Substitutions in an antibody Fv against a putative thioesterase

Target, a thioesterase putative domain-containing protein: MTTIEPKDDLAARDLERVLHHDIPLTRDMGMRVIDWHHHTLRLHLPLAPNVNHKSTLFGGSLYCGAVLAGWGWLHLRLHEVGITDGHIVIQDGQISYPLPVRSDAIARCDAPEVAQWEKFLTTYQRRGRARLTLHTCITAQDSDEQAVRFVGQFVLHR

Starting Fv: VH: QVQLVQSGAEVKKPGASVKVSCKASGYTFTSYYMHWVRQAPGQGLEWIGYIDYDEDEAYYNQKFKNRVTMTRDTSTSTAYMELSRLRSEDTAVYYCAREGFFEKKPGWGIDIWGQGTTLTVSS VL: DIQMTQSPSSLSASVGDRVTITCKASQSLDSIIGQSLNWYQQKPGKAPKLLIYAASELQSGVPSRFSGSGSGTDFTLTISPVQAEDFATYYCQQLLAEPQTFGAGTKLELK

Computed backbone of the complex, before any changes:
Amino acid sequence: MTTIEPKDDLAARDLERVLHHDIPLTRDMGMRVIDWHHHTLRLHLPLAPNVNHKSTLFGGSLYCGAVLAGWGWLHLRLHEVGITDGHIVIQDGQISYPLPVRSDAIARCDAPEVAQWEKFLTTYQRRGRARLTLHTCITAQDSDEQAVRFVGQFVLHR
Amino acid sequence: QVQLVQSGAEVKKPGASVKVSCKASGYTFTSYYMHWVRQAPGQGLEWIGYIDYDEDEAYYNQKFKNRVTMTRDTSTSTAYMELSRLRSEDTAVYYCAREGFFEKKPGWGIDIWGQGTTLTVSS
Amino acid sequence: DIQMTQSPSSLSASVGDRVTITCKASQSLDSIIGQSLNWYQQKPGKAPKLLIYAASELQSGVPSRFSGSGSGTDFTLTISPVQAEDFATYYCQQLLAEPQTFGAGTKLELK
Repeated sequence: MTTIEPKDDLAARDLERVLHHDIPLTRDMGMRVIDWHHHTLRLHLPLAPNVNHKSTLFGGSLYCGAVLAGWGWLHLRLHEVGITDGHIVIQDGQISYPLPVRSDAIARCDAPEVAQWEKFLTTYQRRGRARLTLHTCITAQDSDEQAVRFVGQFVLHR
Repeated sequence: QVQLVQSGAEVKKPGASVKVSCKASGYTFTSYYMHWVRQAPGQGLEWIGYIDYDEDEAYYNQKFKNRVTMTRDTSTSTAYMELSRLRSEDTAVYYCAREGFFEKKPGWGIDIWGQGTTLTVSS
Repeated sequence: DIQMTQSPSSLSASVGDRVTITCKASQSLDSIIGQSLNWYQQKPGKAPKLLIYAASELQSGVPSRFSGSGSGTDFTLTISPVQAEDFATYYCQQLLAEPQTFGAGTKLELK
């Protein structure tokens, strides 16, 4: 059993509001924030509004989920360390789709290595611009197999 | 073997320019800051500036602004510093030095220095 | 600009002594990941050599008789016991803010 701290639950709800307000497409996609726990972000992406003609989850919607898992992770961590003056953009990314998704999906971003995070923060402090590599994945709701793998180069700049 | 090898000693007259080269080997050139630091005879270390590791953008000590230009050629792993309108006070040893991020115990440090280039400015 | 005041400017010691060198910054050197202060050793005719980074982290290959401590504005380098090869000039450096700055140096001489 995992206990979600109140501050993490509040952060997860705030991220969901930010996503829906600033990226209105995420409302139409039905995207929700599941939780923020031990610096792991999980997003829910329902099948129904994102289904294709093969009754699988549309690849474009999976890409959005994978990217926004990384974007959302970085957004939350920056707020935790008091950095609110920057803009997060994705510079580059690689995605693969090893398995089809025939259900609701879960997009996940785990924390990068602590040293990479610390290098990123100090680079941003020094230059007002820094790049961080984040790995995200997507699983079908009742599976632990990675149906989507994503590696993104995220940039924070003033 | 990680190395920085600098161009040879220079003797210049006041008003001239000098360009010092710094050839890097044994590491990924674009993963480290490149600093230039000078030391006048009998004096301490003076920071001149650096060029960043993932863009060709240089940051200079204001003392040298408008007289110094730092560039690099990533295809040859070579950094350059050009100092113009030379004065006798510019007589010093000029070092290139790389700065990296230590991952095992996090922190920044200038861990490899070139051998130094002696510049003498005299009439 | 952050001024770095290093003291003493010189000192004499015998092999086996414990010596301390201090460095004081005009502003705090705290960063998100720790202290933005490094120590260097320089022997005559040679380039500087990194000894300590992040105020207290020993660089690879540096003997454990060197140690660094301090936070905020006040930092020390300690050599104990001093060896014959340690007679040199020592510099602190702040790397929190541009322009990066060095202390004026401390010359450690054989007594």

The site is a target helix spanning A115 to R126, followed by loop residue R127 and strand residues R129 and R131. Binder residues carry H: or L: for the heavy or light chain, target residues have no prefix, and numbering is sequential along each chain. All structures and effects here come from computational prediction, not measurement. Each round alters the parent, the best design so far.

1. Q: Up, down or flat: how does L:I32->V affect predicted binding?

A: Flat, so the starting design remains the parent. This CDR-L1 isoleucine rests against L121 and Q125. Valine, a carbon shorter, reaches both and adds a backbone hydrogen bond to Q125, which may offset its smaller nonpolar surface.

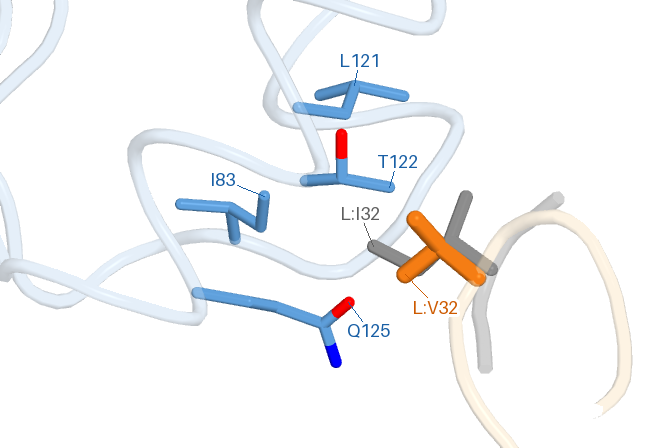
L:I32->V near I83, L121 and Q125, with the old side chain gray, the new one orange and target residues blue. Throughout, dashed lines are the polar contacts of just the one model drawn; the text follows the consensus of the predictions, so the two can differ.

2. Q: Does H:W108->Q improve predicted binding?

A: No, it is a regression. The CDR-H3 tryptophan lies against K119 and hydrogen-bonds to T122; with glutamine, the complex cannot be placed reliably. Glutamine can also donate a hydrogen bond, so the ring's shape and reach probably matter.

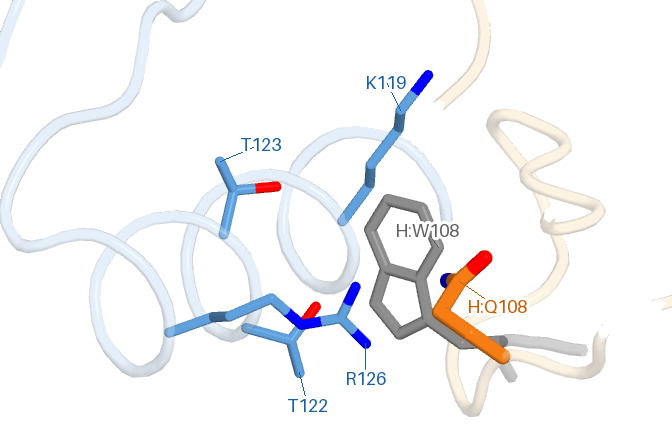
H:W108->Q overlaid on the parent's pose, near K119 and T122.

3. Q: What does L:I32->T do to modelled affinity?

A: It decreases, and the docking becomes uncertain. Threonine resembles valine with a hydroxyl replacing a methyl, which may make it a poorer neighbor for nonpolar L121.

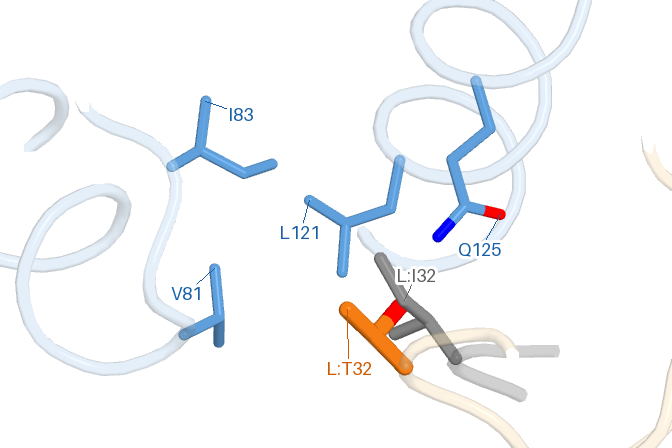
L:I32->T beside I83, L121 and Q125.

4. Q: Is predicted binding up, down or flat with H:F101->Y?

A: Down. In CDR-H3, phenylalanine covers A115, E118 and K119 on the helix. The added hydroxyl may be awkward to accommodate there, though the variant gives no dependable structure to check.

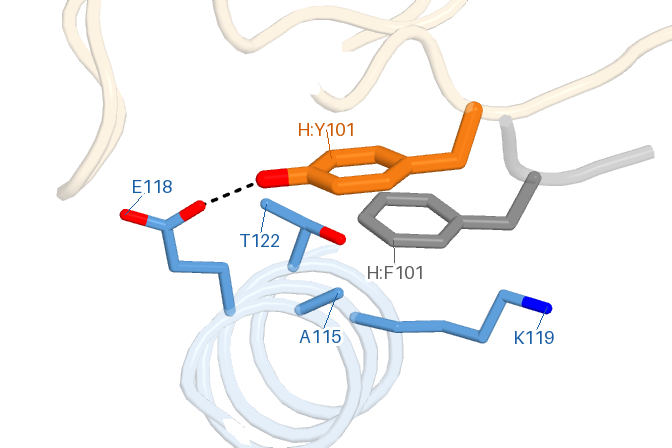
H:F101->Y beside A115, E118 and K119.

5. Q: Is H:W108->Y an improvement in computed binding?

A: No, a step back, with no clear binding orientation. Tyrosine is aromatic, but its smaller ring and differently placed donor may be unable to meet K119 and T122 as tryptophan does.

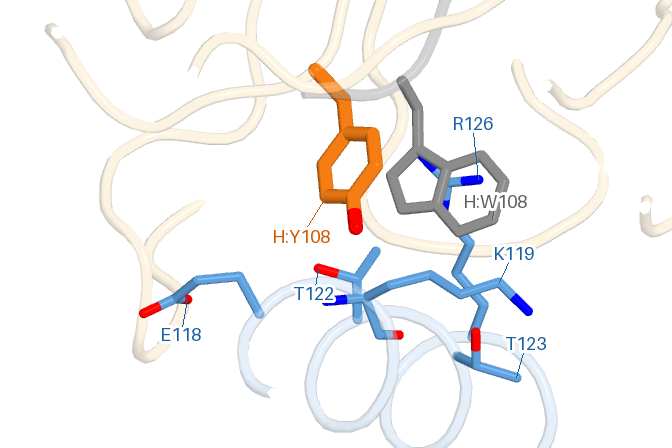
H:W108->Y near K119, T122 and T123.

6. Q: How does expected affinity respond to L:I32->S?

A: It falls, and the Fv's placement is doubtful. Serine is small and polar, so it probably gives up much of the surface that isoleucine presents to L121 and Q125.

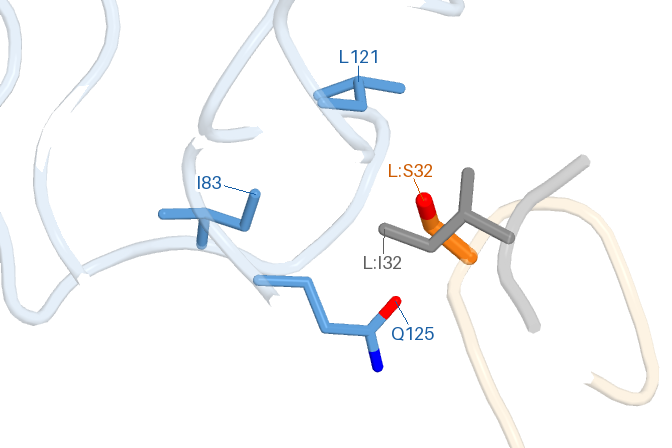
L:I32->S near I83, L121 and Q125.

7. Q: Up, down or flat: where does L:I33->F take modelled binding?

A: Down. This CDR-L1 isoleucine fits against E118 and T122. A larger, rigid ring may crowd the helix, although the variant's geometry is too uncertain to confirm that.

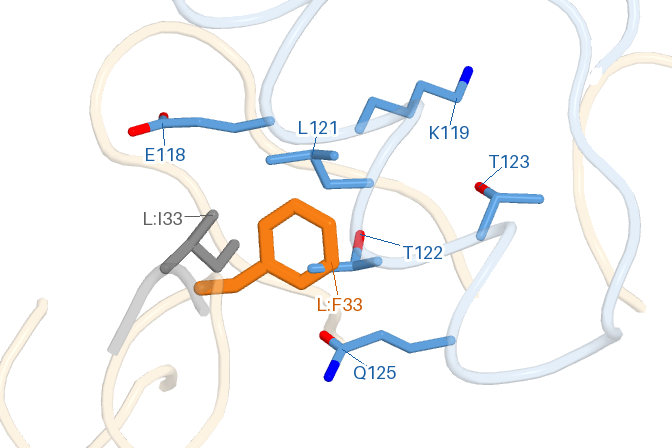
L:I33->F overlaid on the parent's pose, near E118 and T122.

8. Q: Does H:E99->D represent an improvement in predicted binding?

A: No, it ranks lower, and no trustworthy complex emerges. The CDR-H3 glutamate forms a salt bridge with R126. Aspartate keeps the charge but is a methylene shorter, suggesting that reach matters here.

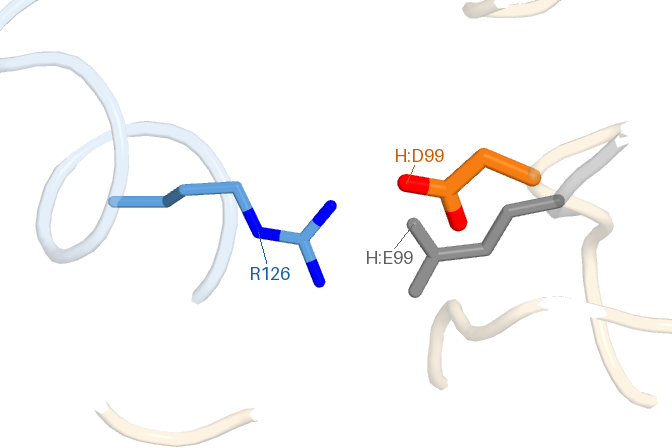
H:E99->D overlaid on the parent's pose, beside R126.

9. Q: What is the effect of H:P106->F on computed affinity?

A: It decreases, leaving the binding mode unresolved. Proline sits against E118 and restricts the CDR-H3 backbone. Phenylalanine removes that restraint and adds bulk, either of which could disturb the loop.

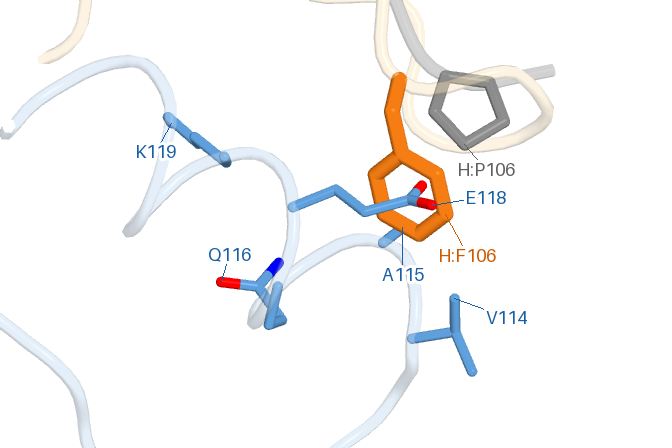
H:P106->F overlaid on the parent's pose, near A115, E118 and K119.

10. Q: Does H:Y33->N send predicted binding up, send it down or leave it flat?

A: Up, by a wide margin, and this variant becomes the parent. The CDR-H1 tyrosine presses against R126 and R127, whereas asparagine only grazes R126. Reduced contact does not itself explain the gain. Possibly the ring hinders these arginines from settling among their other partners.

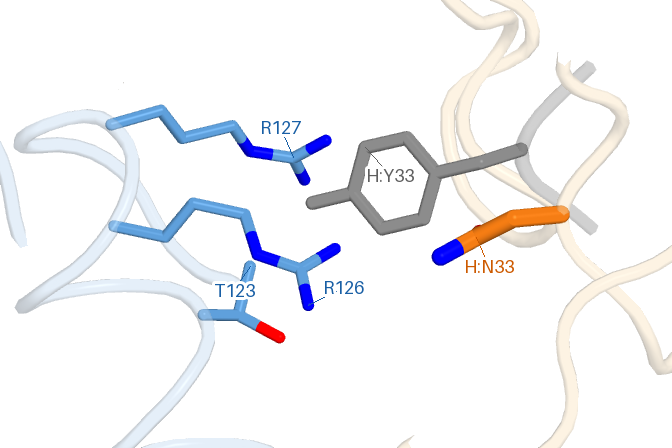
H:Y33->N beside T123, R126 and R127.

11. Q: On this parent, does L:I32->V improve modelled binding?

A: No, it is a regression. Isoleucine now makes the backbone hydrogen bond to Q125 itself. Valine still touches L121 and Q125 but lacks that bond, and a new contact between L:E98 and R127 apparently does not compensate. A substitution that is neutral in one parent can be costly in another.

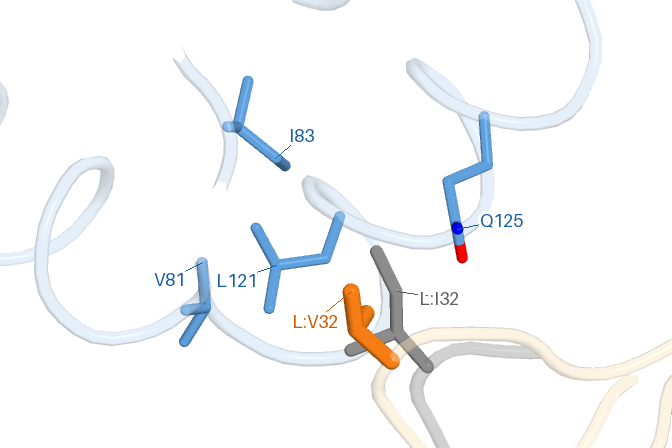
L:I32->V near V81, I83, L121 and Q125.

12. Q: With H:N33 in place, how does H:F101->Y affect predicted affinity?

A: It drops. Tyrosine stays against E118 and K119 and gains a hydrogen bond to E118, but it leaves A115, and H:P106 loses its contact with E118. The new bond seems to be worth less than the close fit it displaces.

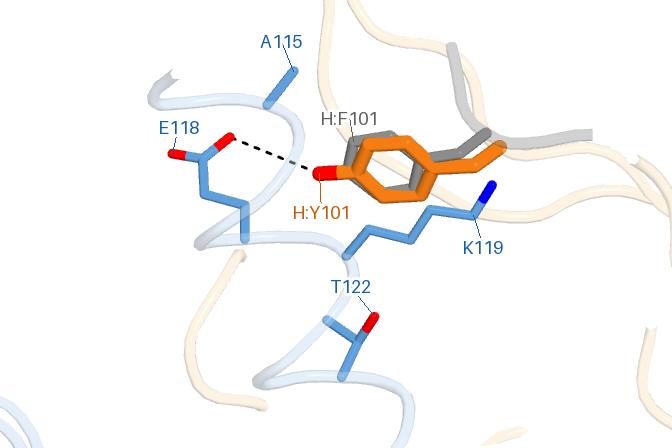
H:F101->Y near A115, E118, K119 and T122.

13. Q: Up, down or flat: how does computed binding move with L:L95->N?

A: Up, and the substitution is carried forward. Leucine in CDR-L3 only brushes R126; with asparagine, the position makes a backbone hydrogen bond to it. Nearby, L:E98 gains a backbone-to-backbone hydrogen bond with R126 and contact with R127, while H:Y53 parts from K119. A polar residue probably lets this loop settle closer to the end of the helix.

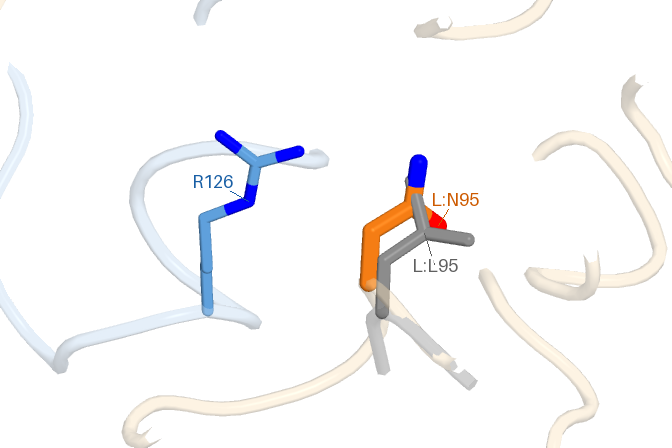
L:L95->N beside R126.

14. Q: Does L:E98->D improve expected binding?

A: Yes, an improvement, and it joins the parent. At this CDR-L3 position, aspartate keeps the backbone-to-backbone hydrogen bond and the contact with R126 but no longer leans on R127. The contacts offer no clear reason for the gain; a shorter acid may keep its charge near the arginines with less flexibility to lose.

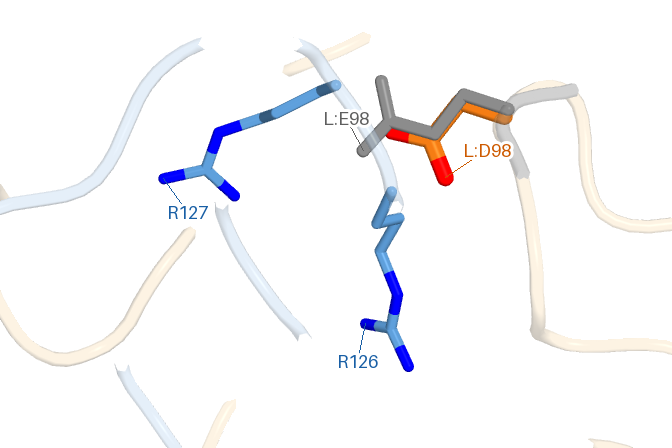
L:E98->D beside R126 and R127.

15. Q: What does L:I32->H do to predicted affinity?

A: Nothing discernible, so the parent keeps isoleucine. Histidine preserves the contacts with I83 and L121 and the backbone hydrogen bond to Q125, and also rests against Q125. The position appears to tolerate some polarity if the side chain is large enough.

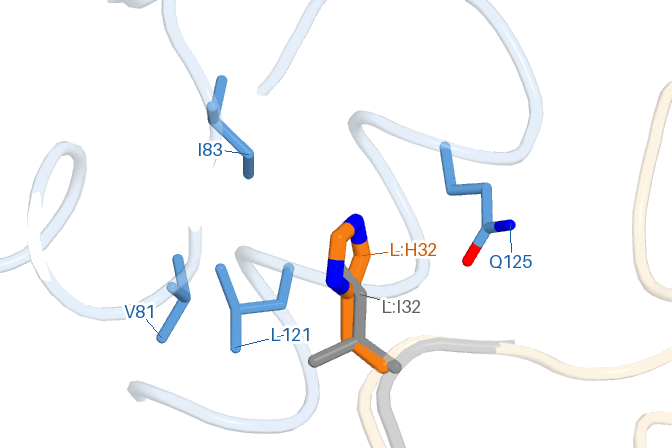
L:I32->H beside I83, L121 and Q125.

16. Q: On the current parent, is modelled binding up, down or flat with H:W108->Y?

A: Sharply down. Tyrosine touches K119 and T122 but loses the hydrogen bond to T122. L:D98 also loses its backbone bond with R126, and H:E55 trades contact with R131 for a salt bridge with R127, while H:Y53 returns to K119. Such scattered changes suggest that tryptophan helps align both chains on the target.

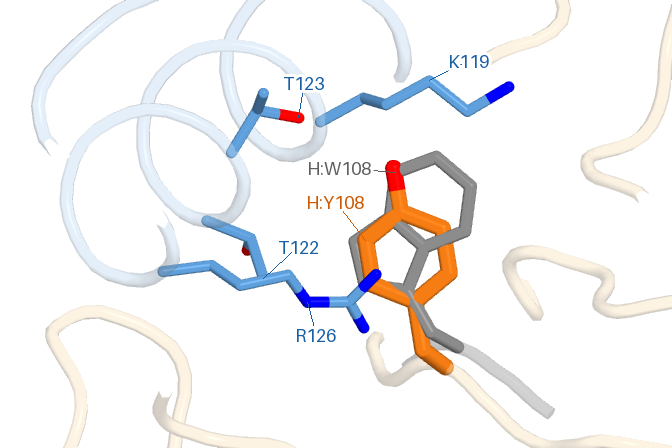
H:W108->Y near K119, T122, T123 and R126.

17. Q: Is H:F101->N an improvement in predicted binding?

A: No, a large regression. Asparagine keeps no stable contact where phenylalanine covers A115, E118 and K119, and H:W108 loses its hold on K119 and T122. H:D52 stops resting against R127 and forms a salt bridge with K119, H:Y53 meets K119, and H:E55 pairs with R127. These new contacts seem unable to replace an aromatic anchor.

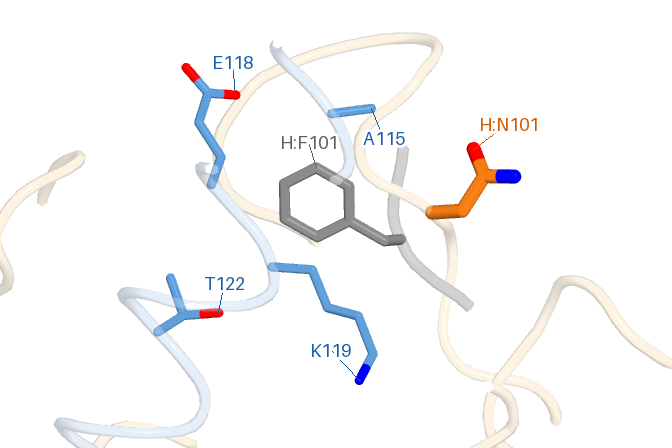
H:F101->N beside A115, E118 and K119.

The best design overall is the round 14 variant, H:Y33->N + L:L95->N + L:E98->D. It ranks far above the start in predicted binding, and its interface is modelled with confidence.

Its sequence: VH: QVQLVQSGAEVKKPGASVKVSCKASGYTFTSYNMHWVRQAPGQGLEWIGYIDYDEDEAYYNQKFKNRVTMTRDTSTSTAYMELSRLRSEDTAVYYCAREGFFEKKPGWGIDIWGQGTTLTVSS VL: DIQMTQSPSSLSASVGDRVTITCKASQSLDSIIGQSLNWYQQKPGKAPKLLIYAASELQSGVPSRFSGSGSGTDFTLTISPVQAEDFATYYCQQNLADPQTFGAGTKLELK

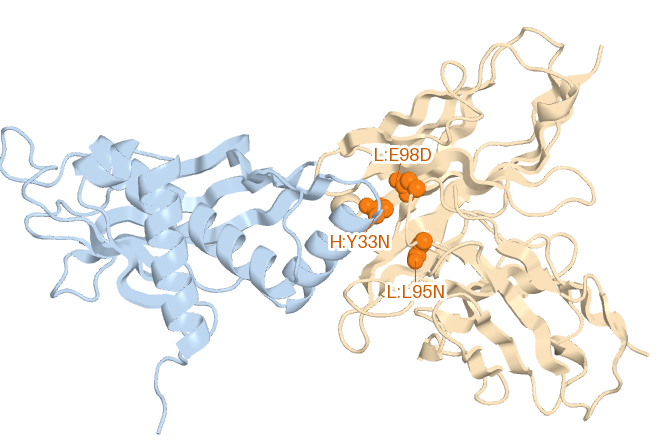
The final complex, with the target pale blue, the binder pale orange and side chains that differ from the start as orange spheres.

What does this target want from a binder? Along the helix, the predictions favor phenylalanine at H:101 over A115, E118 and K119, and tryptophan at H:108 against K119 with a hydrogen bond to T122. H:P106 and L:I33 complete the fit around E118. Beside I83 and L121, L:32 does best with a side chain the size of isoleucine or histidine.

Around the arginines, the predictions favor acids and compact polar residues. Salt bridges join H:E99 to R126, H:D52 to R127, H:E55 to R129 and H:D54 to R131, while H:Y50 and H:Y59 hydrogen-bond to R127. Asparagine is preferred at H:33, and L:N95 and L:D98 hold R126 through backbone hydrogen bonds.

The predictions argue against tyrosine at H:33, a shorter acid at H:99, small polar residues at L:32, and phenylalanine at L:33 or H:106. They also disfavor every replacement tried for H:F101 and H:W108, even aromatic tyrosine.